Student: The target is chorismate mutase from the Nitrospinae/Tectomicrobia group: MTDGLAALRRRIEECDAEIVRWVNARLKVCQEVGRVKNERGMAVRAPEREREVIAKALRLSQGPCSPEVLEKLFRLLIDAAIALEEGEQPPRRGKRA

The starting antibody Fv, numbered sequentially along each chain, is: VH: QVQLVQSGAEVKKPGSSVKVSCKASGGTIINYPVSWVRQAPGQGLEYLGWIYPKLDFPKYNEKFKGRVTITADKSTSTAYMELSSLRSEDTAVYYCARDQIIGGGGGNAMGYWGQGTMVTVSS VL: DVVMTQSPLSLPVTLGQPASISCRSSQSVEAFFGLNLFYWFQQRPGQSPRRLIYKISNRDSGVPDRFSGSGSGTDFTLKISRVEAEDVGVYYCMQLTADIDTFGQGTKLEIK

Tutor: Every structure and binding outcome we discuss is a prediction, not a measurement.

Student: What is the expected outcome of heavy G107R in the first round?

Tutor: Likely comparable to the start, which remains our baseline. In CDR-H3, glycine makes a backbone hydrogen bond with target Q62. Arginine instead lies against target R59 and bonds to its backbone, but bringing two positive charges together may cancel any benefit.

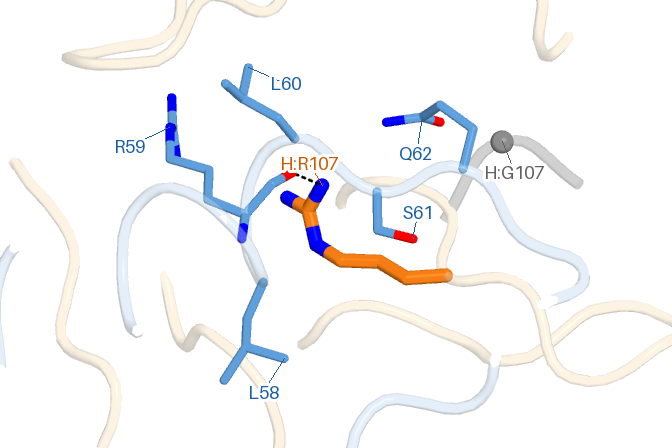
Heavy G107R near target L58 to Q62, with the old binder overlaid on the new pose, the old side chain gray, the new one orange and target residues blue. In every panel, a dashed line is a polar contact in that particular model; the description keeps to bonds found in a majority of the models.

Student: What does heavy F57V do to affinity?

Tutor: Predicted affinity holds steady, so phenylalanine stays. Its ring in CDR-H2 rests on target E52 and A55. Valine touches both, plus target R51, suggesting that a smaller nonpolar group can serve here.

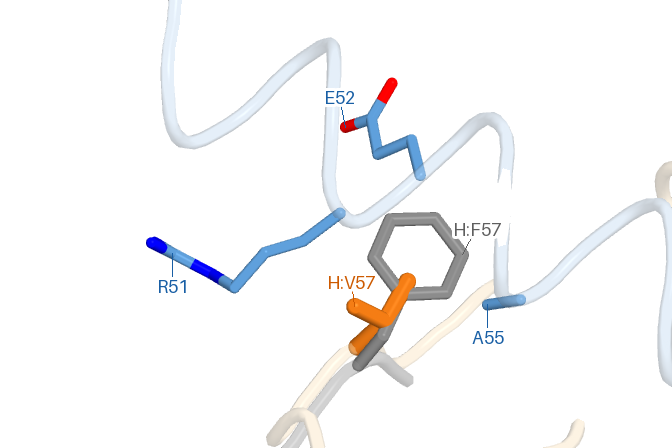
Heavy F57V beside target R51, E52 and A55.

Student: Would heavy K54E with heavy G105F make a stronger or weaker binder?

Tutor: Weaker, by prediction. Heavy K54 forms a salt bridge with target E71, while heavy G105 only grazes target Q62. The variant cannot be placed reliably. Glutamate might repel target E71, but this round cannot separate the two changes.

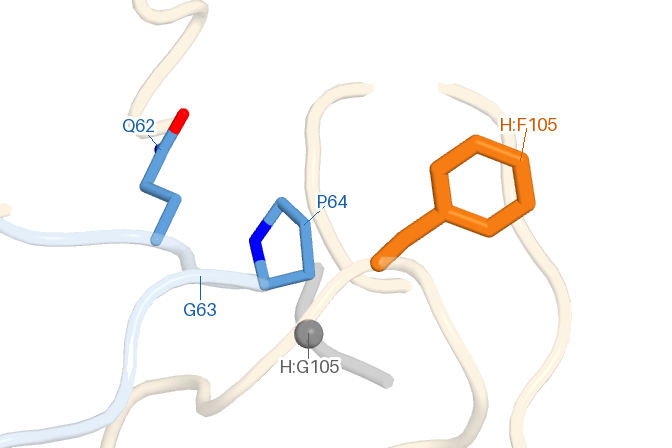
Heavy G105F near target Q62, G63 and P64, with the variant overlaid on the earlier design's pose.

Student: Does the antibody bind better with light D99E?

Tutor: No, it is modelled as about the same, so aspartate stays. Either acid in CDR-L3 pairs with target K56. The longer glutamate also approaches negatively charged target E52, and some light-chain contacts with target W22 and R59 drop away, without evident cost.

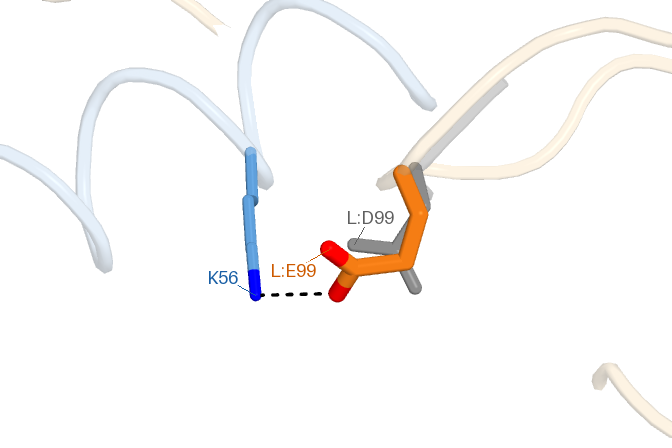
Light D99E beside target K56.

Student: Would heavy K54P alter its grip?

Tutor: Yes, the predicted grip loosens. Proline cannot keep lysine's salt bridge to target E71, and it may distort CDR-H2. Both explanations are inferences, since the variant's placement is uncertain.

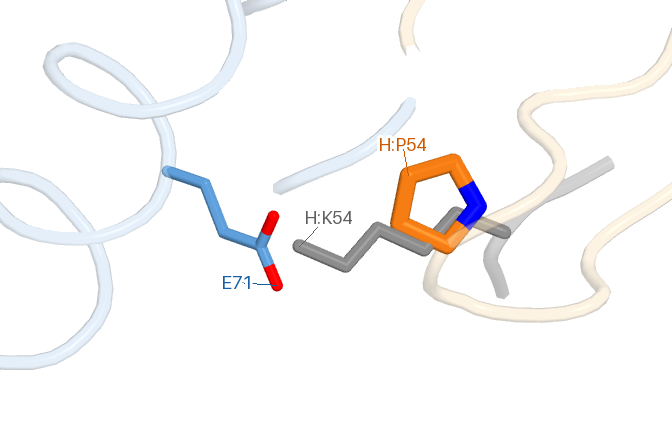
Heavy K54P beside target E71.

Student: What should we expect from light F32L together with light N36D?

Tutor: Binding likely comparable to the baseline, so neither is kept. In CDR-L1, neither residue at position 32 touches the target consistently. Aspartate at light 36 loses the backbone hydrogen bond to target Q62, which appears dispensable here.

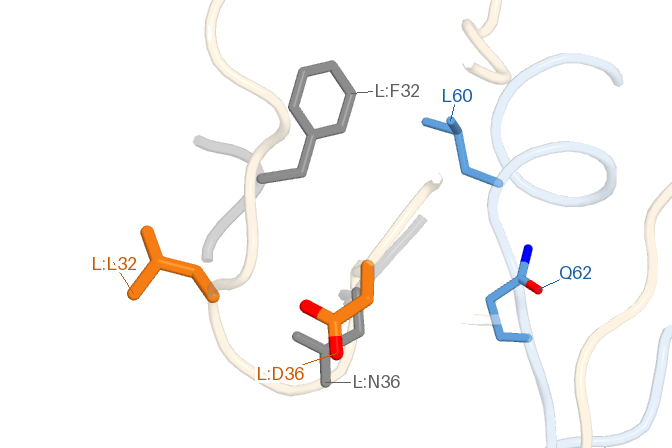
Light N36D and F32L with target L60 and Q62.

Student: How do heavy W50D and light F33Y together affect affinity?

Tutor: They lower predicted affinity sharply. Heavy W50 covers target A55 and R59, and light F33 touches target W22. No dependable pose emerges. Trading a broad ring for a small acid plausibly removes packing against the helix, although either change could contribute.

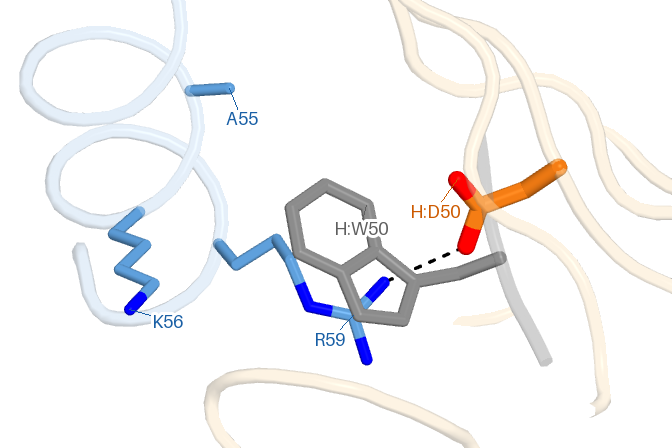
Heavy W50D with target A55, K56 and R59.

Student: And heavy W50R alone: stronger or weaker?

Tutor: Far weaker in the prediction. The new contacts are uncertain, but arginine would replace the ring over target A55 and R59 with positive charge near target K56 and R59. Both charges fare badly in these two rounds, suggesting that tryptophan's broad surface matters.

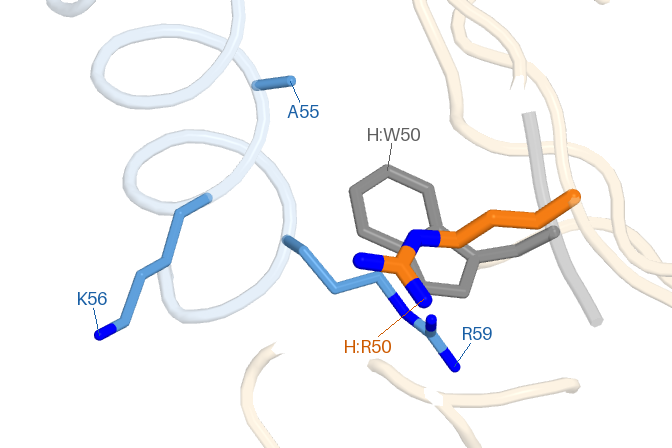
Heavy W50R with target A55, K56 and R59.

Student: Does it bind better with heavy L55W?

Tutor: No, computed binding is worse. This CDR-H2 leucine sits against target I54, a nonpolar match. Tryptophan's double ring may fit poorly, though there is no trustworthy structure to confirm that.

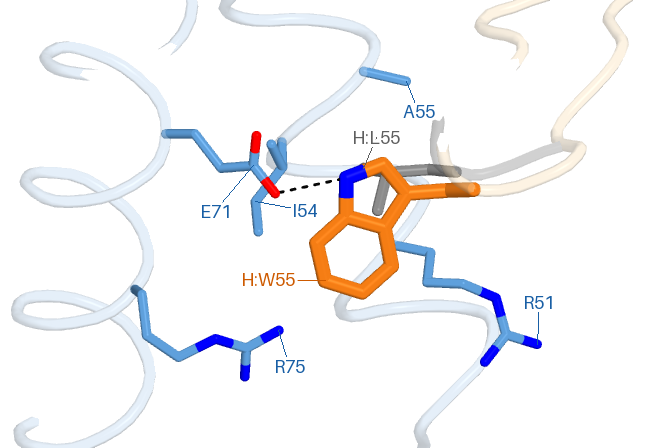
Heavy L55W among target R51, I54, A55, E71 and R75.

Student: Would heavy G103N alter its grip?

Tutor: Yes, the modelled grip tightens, and this becomes the baseline. Neither residue at this CDR-H3 position makes a lasting target contact. Elsewhere, heavy W50 gains packing with target K56, and heavy L55 and F57 with target R51, while light T97 and A98 lose backbone bonds to target R59. Asparagine may restrain the loop, but the contacts offer no direct explanation.

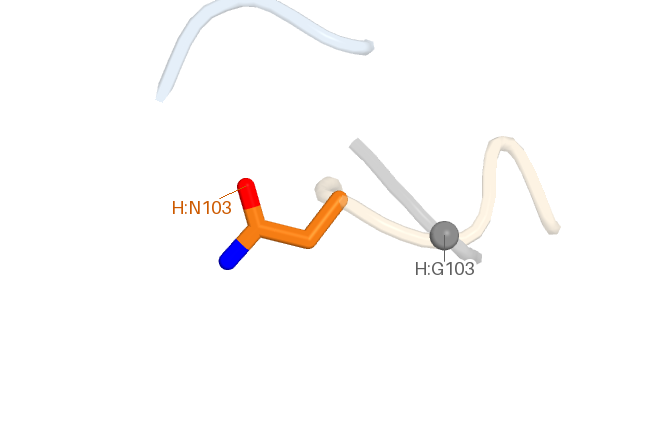
Heavy G103N, with no target residue close enough to draw.

Student: What is the expected result of heavy F57R on that baseline?

Tutor: Binding is likely much impaired. Phenylalanine now lies across target R51, E52 and A55, whereas the arginine variant has no clear binding position. Since valine was tolerated earlier, the trouble may be positive charge near target R51 more than loss of the ring.

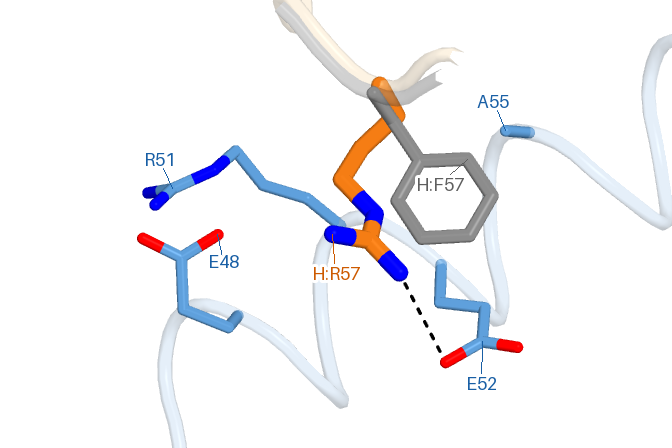
Heavy F57R near target E48, R51, E52 and A55.

Student: What does light D101W do to affinity?

Tutor: It greatly lowers computed affinity. This CDR-L3 aspartate forms a salt bridge with target R59. Tryptophan removes the charge and adds bulk, either of which could hurt; its own contacts are unresolved.

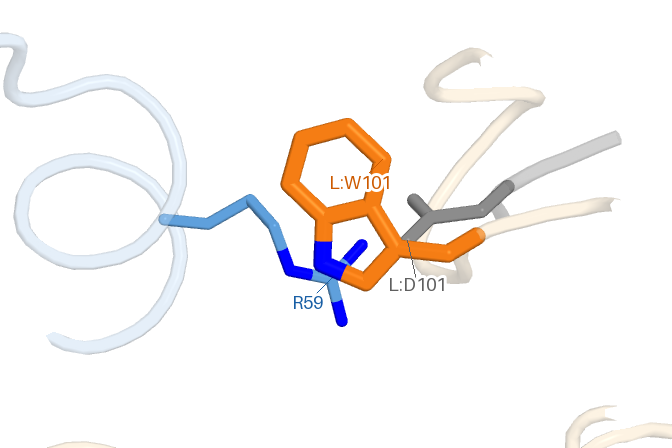
Light D101W beside target R59.

Student: Would light L96R make it stronger or weaker?

Tutor: Stronger, as predicted, and it joins heavy G103N in the baseline. Leucine rests against target R59; arginine keeps that contact and adds a hydrogen bond to its backbone. The backbones of light T97, A98 and I100 also gain bonds to target R59. This network apparently outweighs the nearby like charges and a lost salt bridge from heavy D99 to the same residue.

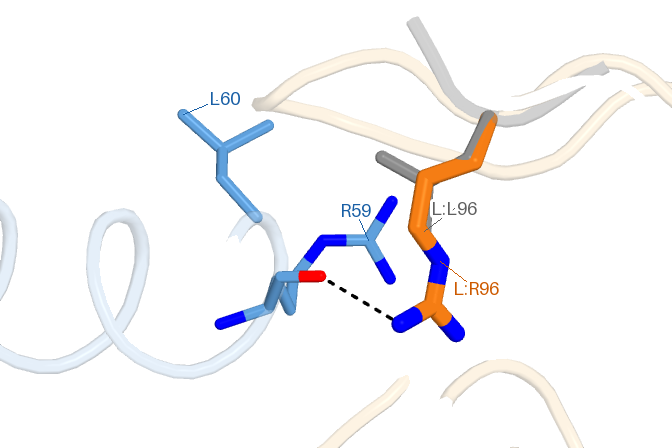
Light L96R beside target R59 and L60.

Student: Does it bind better with light I100E?

Tutor: No, predicted binding is about the same, so isoleucine stays. Both residues bond to target R59 through their own backbone, which may explain why such different side chains are tolerated.

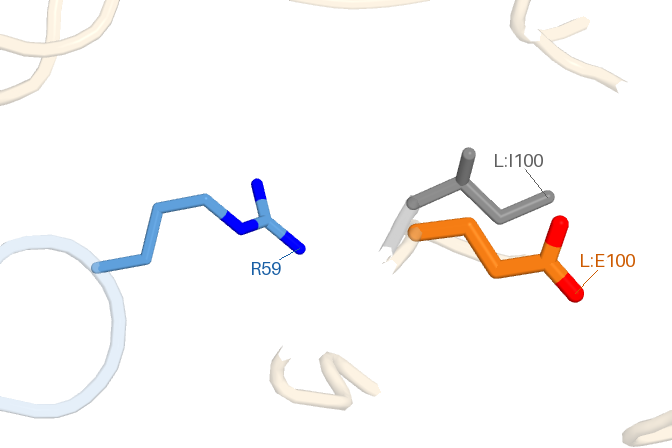
Light I100E beside target R59.

Student: Would heavy L55F with heavy G106V alter its grip?

Tutor: Yes, the expected grip tightens, and both are kept. Leucine touched target R51 and I54; phenylalanine contacts target I54, A55, L58 and E71, and its backbone bonds to target R51. Valine trades glycine's backbone bond with target Q62 for packing against target L58 and P67. Heavy N103 now reaches target P64, though heavy K59 loses its salt bridge to target E52.

Wider nonpolar coverage may explain the gain, and a single ring may fit where tryptophan did not, but neither change can be credited alone.

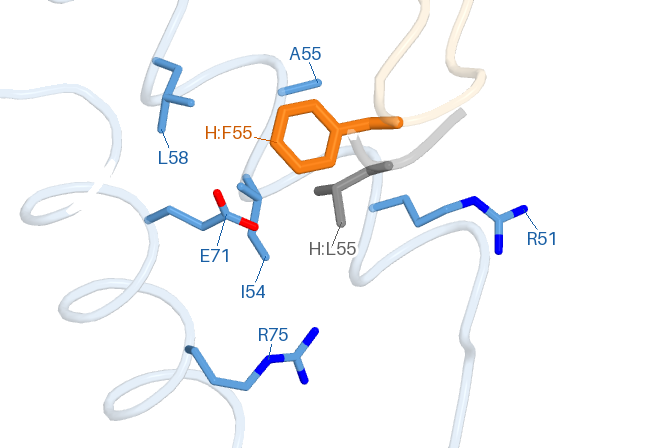
Heavy L55F among target R51, I54, A55, L58, E71 and R75.

Student: Which design comes out best overall?

Tutor: The one carrying heavy L55F, G103N and G106V with light L96R, predicted to bind far better than the start: VH: QVQLVQSGAEVKKPGSSVKVSCKASGGTIINYPVSWVRQAPGQGLEYLGWIYPKFDFPKYNEKFKGRVTITADKSTSTAYMELSSLRSEDTAVYYCARDQIINGGVGNAMGYWGQGTMVTVSS VL: DVVMTQSPLSLPVTLGQPASISCRSSQSVEAFFGLNLFYWFQQRPGQSPRRLIYKISNRDSGVPDRFSGSGSGTDFTLKISRVEAEDVGVYYCMQRTADIDTFGQGTKLEIK

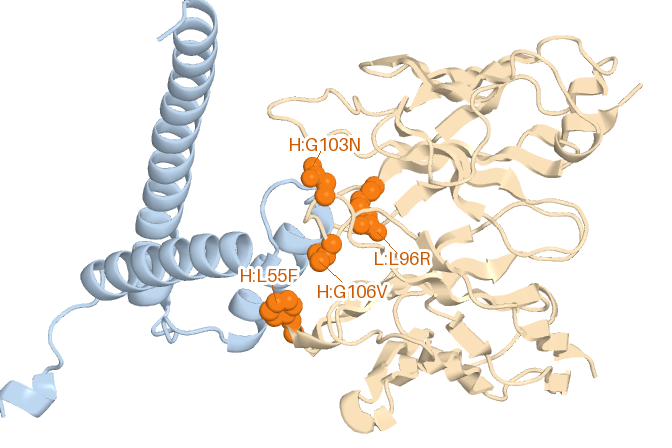
The whole final complex, with the target pale blue, the binder pale orange and side chains that differ from the start as orange spheres.

Student: So what does this target want from a binder?

Tutor: The predictions favor nonpolar coverage of the target helix from R51 to R59: tryptophan at heavy 50, phenylalanine or valine at heavy 57, and heavy F55 paired with heavy V106. Asparagine is preferred to glycine at heavy 103, for unclear reasons.

They also favor complementary charges: lysine at heavy 54 for target E71, either acid at light 99 for target K56, and aspartate at light 101 for target R59, whose backbone takes a hydrogen bond from light R96.

They argue against charged replacements at heavy 50, arginine at heavy 57, tryptophan at heavy 55 or light 101, and giving up the lysine at heavy 54.